Engineer: What surface of the target does this nanobody cover?

Analyst: The target is a CUB domain-containing protein from hard ticks (Ixodidae). The binder covers a largely hydrophobic patch of its beta strands and a neighbouring loop. All structures and binding effects here are computed, not measured.

Engineer: The target sequence is: MEFITTPRFPDDYPPNTDCVWIIEPDVWGTQVKLNFSSFSLEDNCSVDWLDVKSGSNGLAPSVNHYCGQRNPSTLIGTAFMLIFHSDSVGSAKGFNISISAVGLGE

The starting binder is: QVQLVESGGGLVQAGGSLRLSCAASGSTVSTLVMGWYRQAPGKQRELVAVINPGGGTDYADSVEGRSTISSDNAKNTVYLQLSSLKPEDTAVYYCNAYEYNSRIAAPSPMYWGQGTQVTVSS

Backbone model:
């Protein structure tokens, strides 16, 4: 099981930060599961957000655009691209996402 | 560390064409995933086109057939050619880059240029 977090987690994330994660399973034909164990971003969704795309490039369909304090539901898919953005003001604890494989025979 | 500088924006009549340029420094464009985003007033920033290491390209539906993304590795520059421009294409266009990283827990920083304004008049 691996985890991805905003920078400095569990401390507040830094301003003016843009990060990208590409999450693909090691074994072709398996799926990945994203579980949000912690999620807290600035309430203004136009300035701080996490975008989750169903696929491994930026033109993949956006599954969800997350912000604010509500913890997202678990996601399962064949690949994900996550893009985090923070602006110059406002901050929060950020997120911690656990990543696990879900595959044939699992 | 990676710096991106856009140029080539301006005012153009509908039906016209523009070529946007993005000069990179601090890394070679052939090792980056490079893209162009745009943001119209009051709208969310949207990805327009992407070029991968090795030259593979992909386009948003809104500009497919009317745009071409390309790279000139000798000049370390990526271009977006826009044609058959419409007033709806009016936006600030941003160059974007990140390194492809297959390590799940190791994020890649995403780099942005300052933006170049494209205005399409009718």
């Amino acid at each position: 099981m691996e985890f991805i977090t905003t920078p400095r987690f569990p401390d507040d994330y830094p301003p003016n930060t843009d990060c990208v994660w590409i999450i693909e399973p090691d074994v072709w034909g398996t799926q990945v599961k994203l579980n949000f164990s912690s999620f807290s971003l600035e309430d203004n969704c136009s300035v701080d957000w996490l975008d989750v795309k169903s696929g491994s490039n930026g033109l993949a369909p956006s599954v969800n655009h997350y912000c604010g304090q509500r913890n997202p539901s678990t996601l399962i898919g064949t690949a994900f691209m996550l893009i985090f953005h923070s602006d110059s003001v406002g901050s929060a604890k950020g997120f911690n996402i656990s990543i696990s494989a879900v595959g044939l025979g699992e | 560390q990676v710096q991106l500088v856009e140029s080539g924006g301006g005012l153009v009549q509908a039906g016209g064409s523009l070529r946007l340029s993005c000069a990179a420094s601090g890394s070679t464009v052939s090792t980056l995933v490079m893209g162009w985003y745009r943001q119209a007033p009051g709208k969310q920033r949207e990805l327009v086109a992407v070029i991968n290491p090795g030259g593979g390209t992909d386009y948003a539906d809104s500009v497919e057939g009317r745009s071409t993304i390309s790279s000139d590795n000798a000049k370390n520059t990526v271009y977006l050619q826009l044609s058959s421009l419409k007033p709806e294409d009016t936006a600030v266009y941003y160059c974007n880059a990140y390194e492809y990283n297959s390590r799940i827990a190791a994020p890649s920083p995403m780099y942005w240029g300052q933006g170049t304004q494209v205005t399409v008049s009718s």

With each chain numbered sequentially, what touches what?

Analyst: In the binder's CDR3, Ser108 and Met110 form backbone hydrogen bonds with target Val20 and Asp18, while Tyr98, Tyr100, Ile104 and Pro107 pack nearby. Framework Leu47 and CDR2 Asp58 meet the target loop at Leu59.

Engineer: What do Tyr98Phe and Arg103Lys do in CDR3?

Analyst: The mutant scores level with the start, which remains the current lead. Phe98 keeps tyrosine's contacts with target Val20 and Met81 and adds Ile22, suggesting the hydroxyl is dispensable. Neither residue at 103 steadily touches the target. Elsewhere, binder Met110 loses target Ile83, and binder Trp112 loses target Asp18.

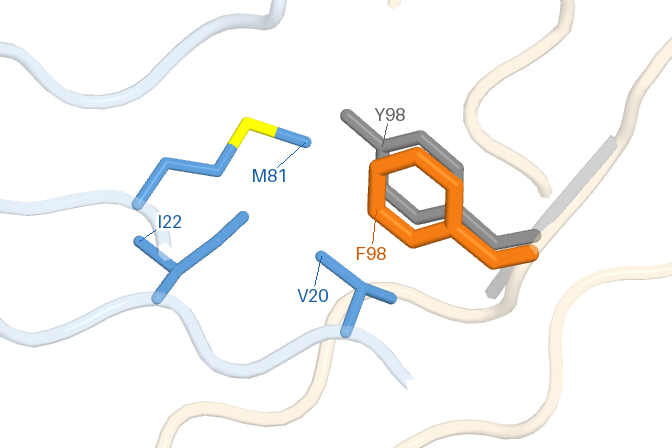
Tyr98Phe beside target Val20, Ile22 and Met81, with the old side chain gray, the new orange and target residues blue. The close-ups each come from a single predicted structure, whose polar contacts are dashed; the discussion ignores those that don't recur across predictions.

Engineer: And Tyr59Gly in CDR2?

Analyst: Predicted affinity falls. Tyr59 only grazes target Leu59, yet the mutant has no reliable placement. That contact explains little; glycine may loosen the binder's own backbone.

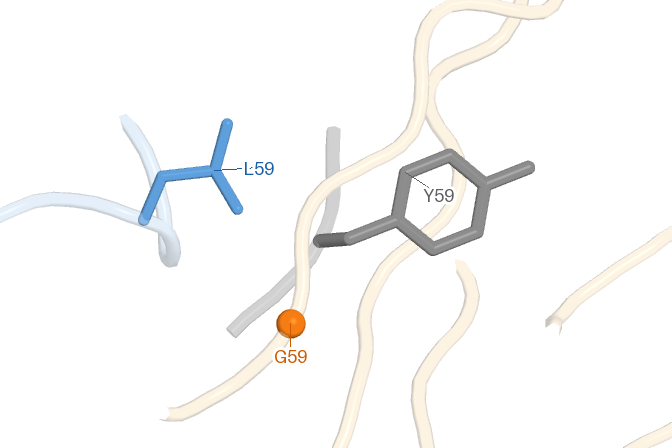
Tyr59Gly near target Leu59.

Engineer: What about Tyr98Met?

Analyst: It is a poorer predicted binder. The ring lay against target Val20 and Met81, and with methionine the binding mode becomes uncertain. A flexible chain may not replace a flat ring, even though it is hydrophobic.

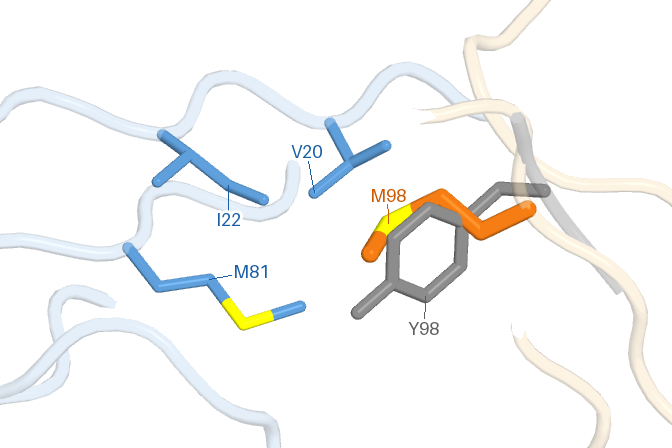
Tyr98Met laid onto the earlier pose, with target Val20, Ile22 and Met81.

Engineer: Tyr59Phe with Tyr100Ser?

Analyst: The pair scores below the current lead, with no dependable pose. Binder Tyr100 packed against target Ile22 and hydrogen-bonded to Glu24. Serine is probably too short for both, though the mutation at 59 may contribute.

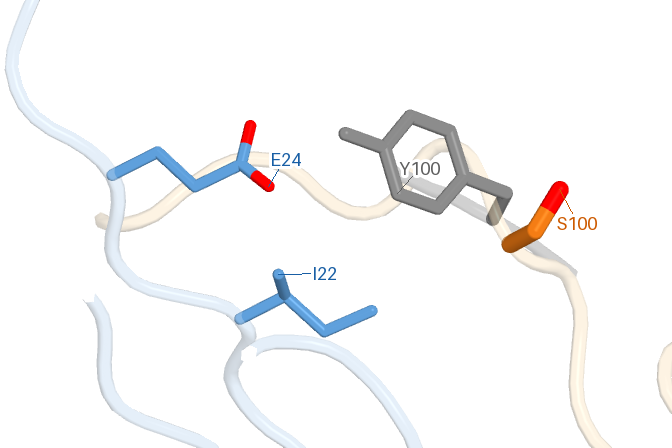
Tyr100Ser beside target Ile22 and Glu24.

Engineer: How do Tyr59Gln, Tyr100Ser and Ile104Phe fare?

Analyst: They are predicted to destabilize the complex. Two tyrosine rings go, and a bulkier side chain replaces the isoleucine that touched target Glu2. The resulting geometry is unclear, and no single mutation can be blamed.

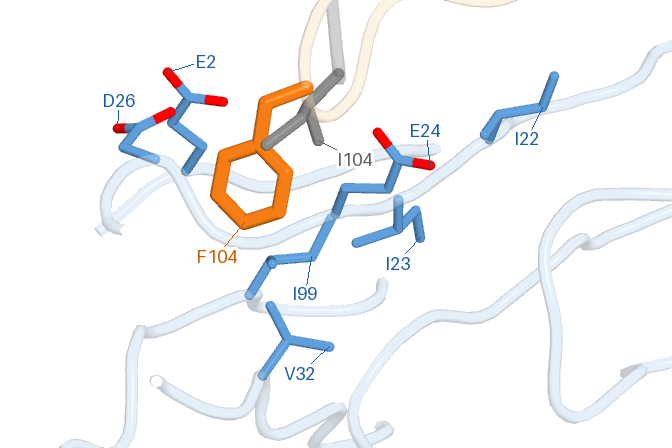
Ile104Phe among target residues including Glu2, Ile23 and Ile99.

Engineer: And Tyr59Val, Tyr98Ser and Ser108Asp?

Analyst: Predicted affinity drops, and the binder's position is unresolved. Ser98 removes the ring covering target Val20 and Met81, while Asp108 brings charge to the backbone pairing with Val20. Either could hurt, as could Val59.

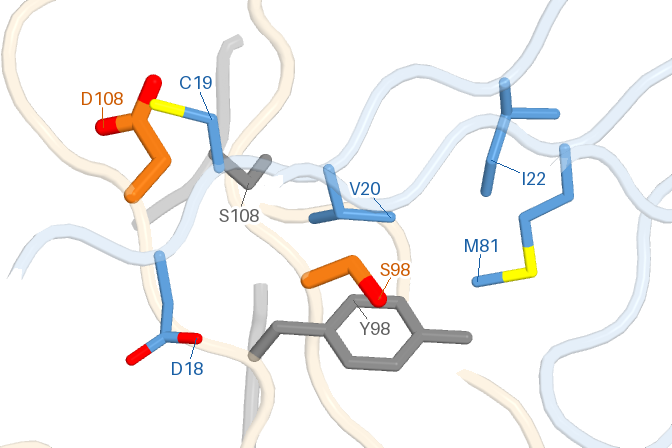
Ser108Asp and Tyr98Ser near target Asp18, Val20 and Met81.

Engineer: What happens with Tyr98Asn, Asn101Tyr and Ile104Val?

Analyst: This CDR3 mutant scores below the current lead and cannot be placed reliably. Polar asparagine seems ill suited to target Val20 and Met81. Position 101 had no steady contact, and valine shortens the side chain by target Glu2, but their effects are not separable.

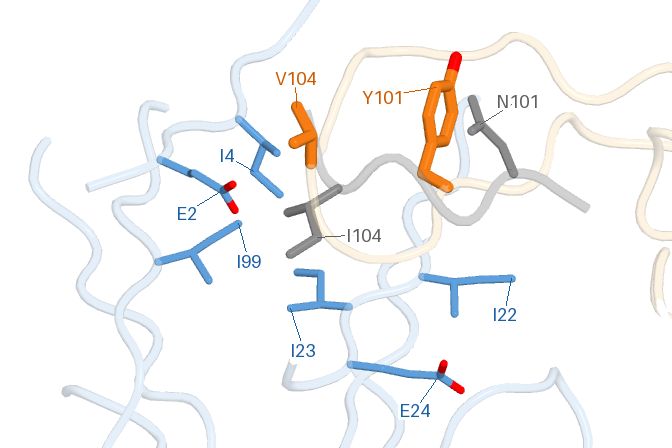
Ile104Val and Asn101Tyr with target residues including Glu2, Ile22 and Glu24.

Engineer: Tyr59Met alone?

Analyst: Predicted affinity is essentially unchanged, so Tyr59 stays. Methionine brushes target Leu59 as tyrosine did. Binder Ile104 gains target Ile99, while binder Trp112 loses target Asp18. Set beside glycine, this suggests position 59 needs some bulk but not necessarily a ring.

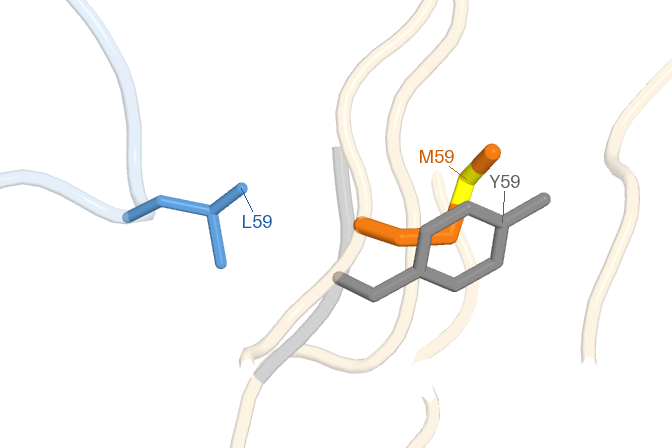
Tyr59Met near target Leu59.

Engineer: What about Ser108Glu, Pro109Asp and Met110Ile in CDR3?

Analyst: They make a poorer predicted binder, with no settled pose. This stretch paired with the target strand, and Met110 also packed against target Asp18, Val20 and Ile83. The two new acids may repel Asp18, and branched isoleucine may fit less well than methionine.

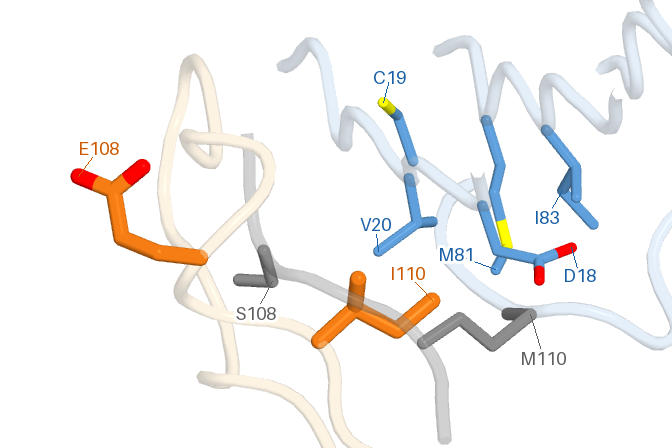
Met110Ile and Ser108Glu near target Asp18, Val20 and Ile83.

Engineer: Tyr98Gly, Tyr100Asp and Ser108Asp?

Analyst: Computed affinity falls, and the new contacts are uncertain. The rings covering target Val20, Ile22 and Met81 disappear, and acids arrive near target Glu24 and Asp18. Lost packing and charge repulsion are both plausible.

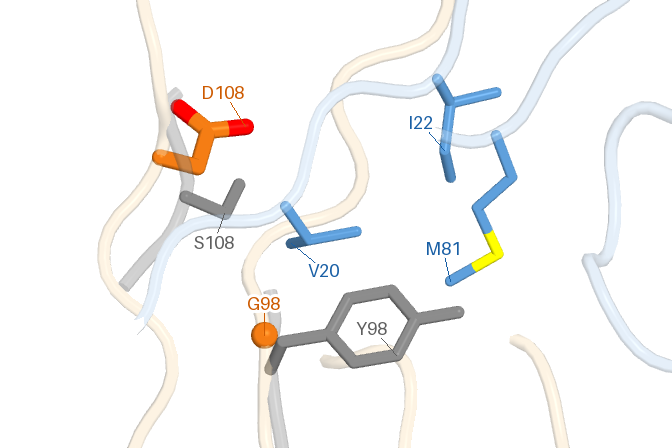
Ser108Asp and Tyr98Gly with target Val20, Ile22 and Met81.

Engineer: And Val50Tyr in CDR2 with Pro109Ile?

Analyst: This mutant scores above the start and becomes the current lead. Val50 hardly reached target Leu59, whereas Tyr50 lies against both Asn57 and Leu59. Position 109 only skims target Asp18 before and after. Fuller coverage of the loop is the likely benefit, though replacing proline could also help the backbone.

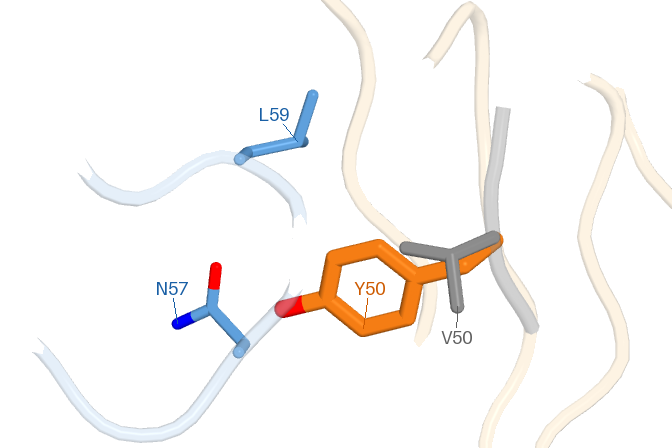
Val50Tyr beside target Asn57 and Leu59.

Engineer: How does Tyr100Leu with Met110His compare?

Analyst: It scores far below the current lead and lacks a trustworthy pose. Leucine cannot make tyrosine's hydrogen bond to target Glu24. Histidine puts a polar ring where methionine fitted against target Val20 and Ile83. Either may account for the loss.

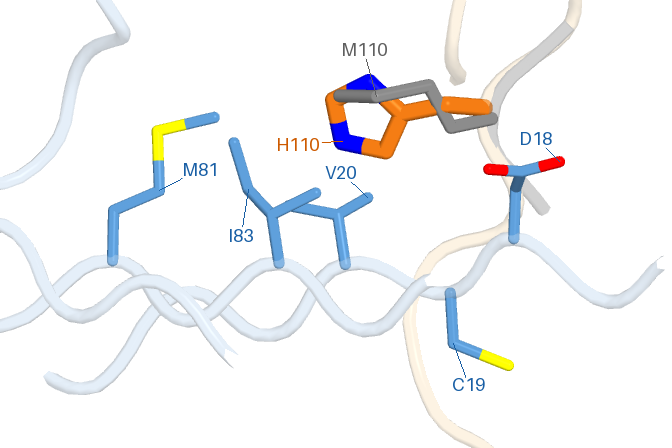
Met110His laid onto the earlier pose, near target Asp18, Val20 and Ile83.

Engineer: Pro107Met in CDR3?

Analyst: Predicted affinity rises sharply, making this the current lead. Methionine keeps proline's contacts with target Cys19 and Trp21 and also reaches Pro7. Binder Ala105 gains a backbone hydrogen bond with target Ile22. The longer side chain probably fills this hydrophobic patch better, while removing proline's constraint may let the strand pairing extend.

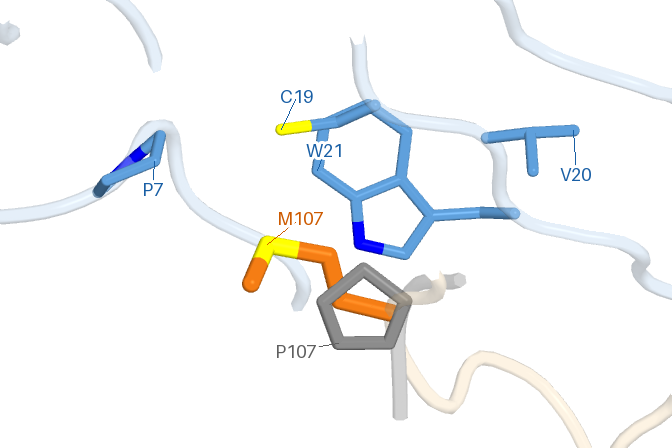
Pro107Met with target Pro7, Cys19, Val20 and Trp21.

Engineer: What do Tyr59Phe, Tyr98Lys and Ser108Ile do?

Analyst: They are predicted to destabilize the complex greatly, leaving its arrangement in doubt. Lysine puts charge where Tyr98 covered target Val20, Ile22 and Met81. Isoleucine may also crowd the backbone pairing with Val20.

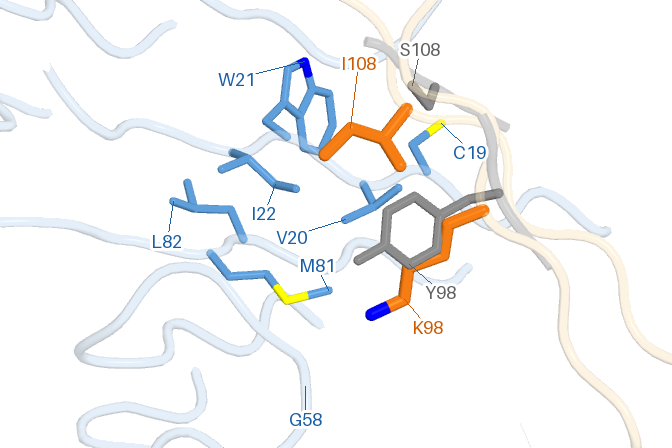
Ser108Ile and Tyr98Lys laid onto the earlier pose, near target Val20, Trp21, Ile22 and Met81.

Engineer: And Ile104Thr, Ile109Val and Met110Asn?

Analyst: The result is a far poorer predicted binder with no clear placement. Ile104 rested on target Ile23, and Met110 on target Asp18, Val20 and Ile83, so polar replacements plausibly cost hydrophobic packing. Ile109 made only glancing contact.

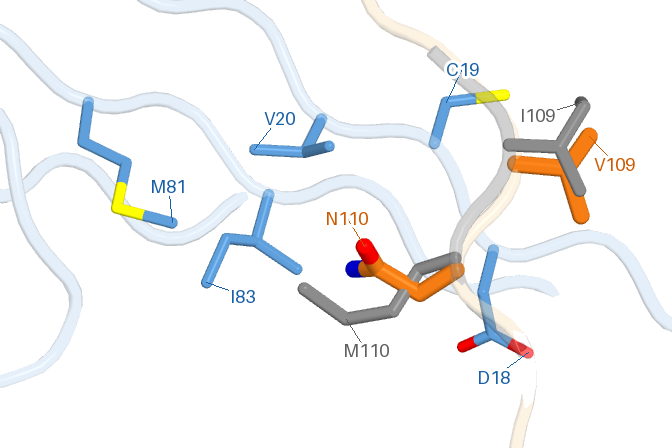
Met110Asn and Ile109Val laid onto the earlier pose, near target Asp18, Val20 and Ile83.

Engineer: What about Tyr50Val, Asn101Arg and Ile109Glu?

Analyst: Predicted affinity falls. Valine gives up target Asn57 and just grazes Leu59, Arg101 finds no steady partner, and Glu109 sits near the like-charged target Asp18. This fits a useful role for Tyr50 without isolating it.

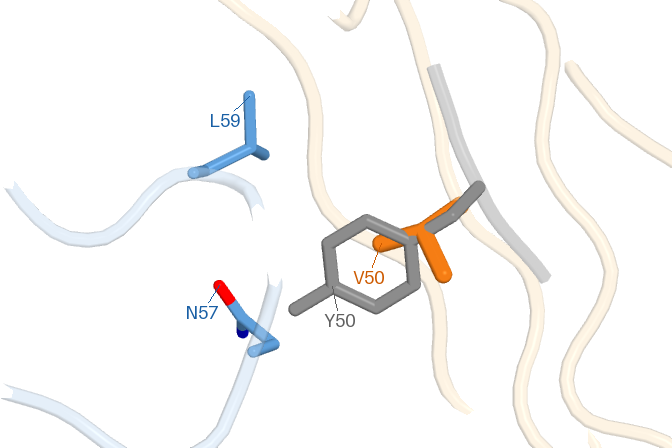
Tyr50Val beside target Asn57 and Leu59.

Engineer: Met34Val in CDR1?

Analyst: It scores about the same as the current lead and is not kept. Neither side chain makes lasting contact with the target.

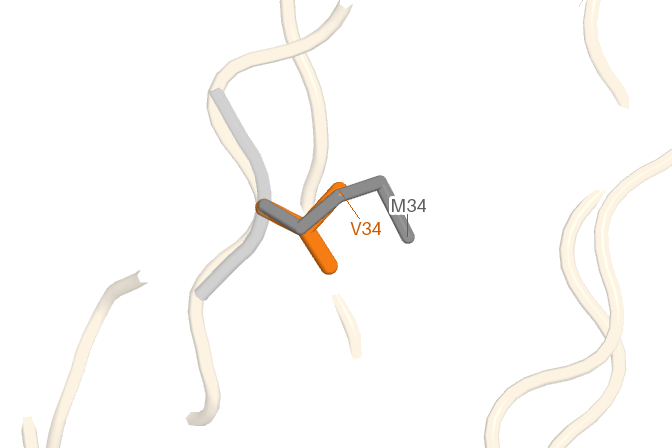
Met34Val, with no target residue close enough to draw.

Engineer: And Met34Val with Asn101Gln and Ala105Gly?

Analyst: Together they are predicted to stabilize the complex, and all three enter the current lead. Positions 34 and 101 still lack steady contacts. Gly105 loses alanine's packing against target Ile4 but keeps the backbone bond to Ile22, and binder Ile104 gains target Glu24. Glycine may let CDR3 settle differently, but the contacts do not clearly explain the gain.

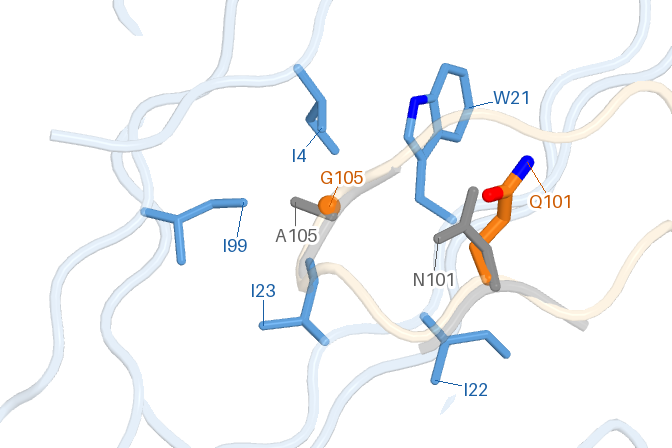
Ala105Gly and Asn101Gln with target residues including Ile4, Ile22 and Ile23.

Engineer: Which design is best overall?

Analyst: That one, which scores far above the start and has a confidently predicted interface. It carries Met34Val, Val50Tyr, Asn101Gln, Ala105Gly, Pro107Met and Pro109Ile.

Its sequence is: QVQLVESGGGLVQAGGSLRLSCAASGSTVSTLVVGWYRQAPGKQRELVAYINPGGGTDYADSVEGRSTISSDNAKNTVYLQLSSLKPEDTAVYYCNAYEYQSRIGAMSIMYWGQGTQVTVSS

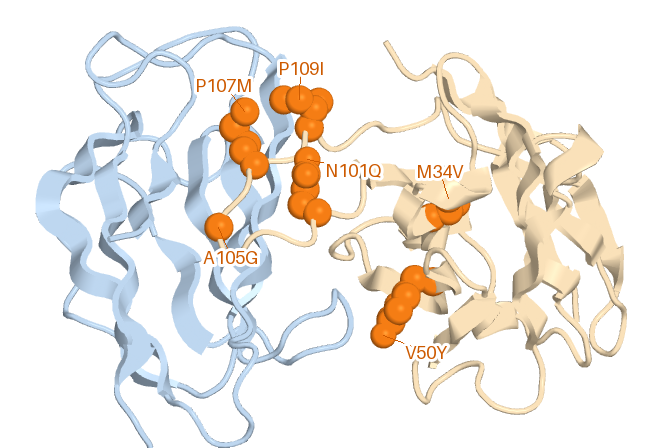
The final complex, with the target pale blue, the binder pale orange and side chains that differ from the start as orange spheres.

Engineer: So what does this target want from a binder?

Analyst: The predictions favor a CDR3 that runs along the target strand, with backbone hydrogen bonds from binder positions 105, 108 and 110 to target Ile22, Val20 and Asp18. Around that pairing they favor hydrophobic coverage. The clearest case is methionine at 107, against target Pro7, Cys19 and Trp21. An aromatic ring at 98 suits target Val20 and Met81, methionine at 110 suits target Val20 and Ile83, and isoleucine at 104 meets target Ile23. On the target loop from Asn57 to Leu59, a large ring at binder position 50 appears to complement Leu47 and Asp58.

The predictions disfavor glycine at 59 and losing the ring at 98. On evidence from combined mutations only, they also argue against acids at 108 or 109, polar residues at 104 or 110, and replacing Tyr100, although that tyrosine is not among the final design's main contacts.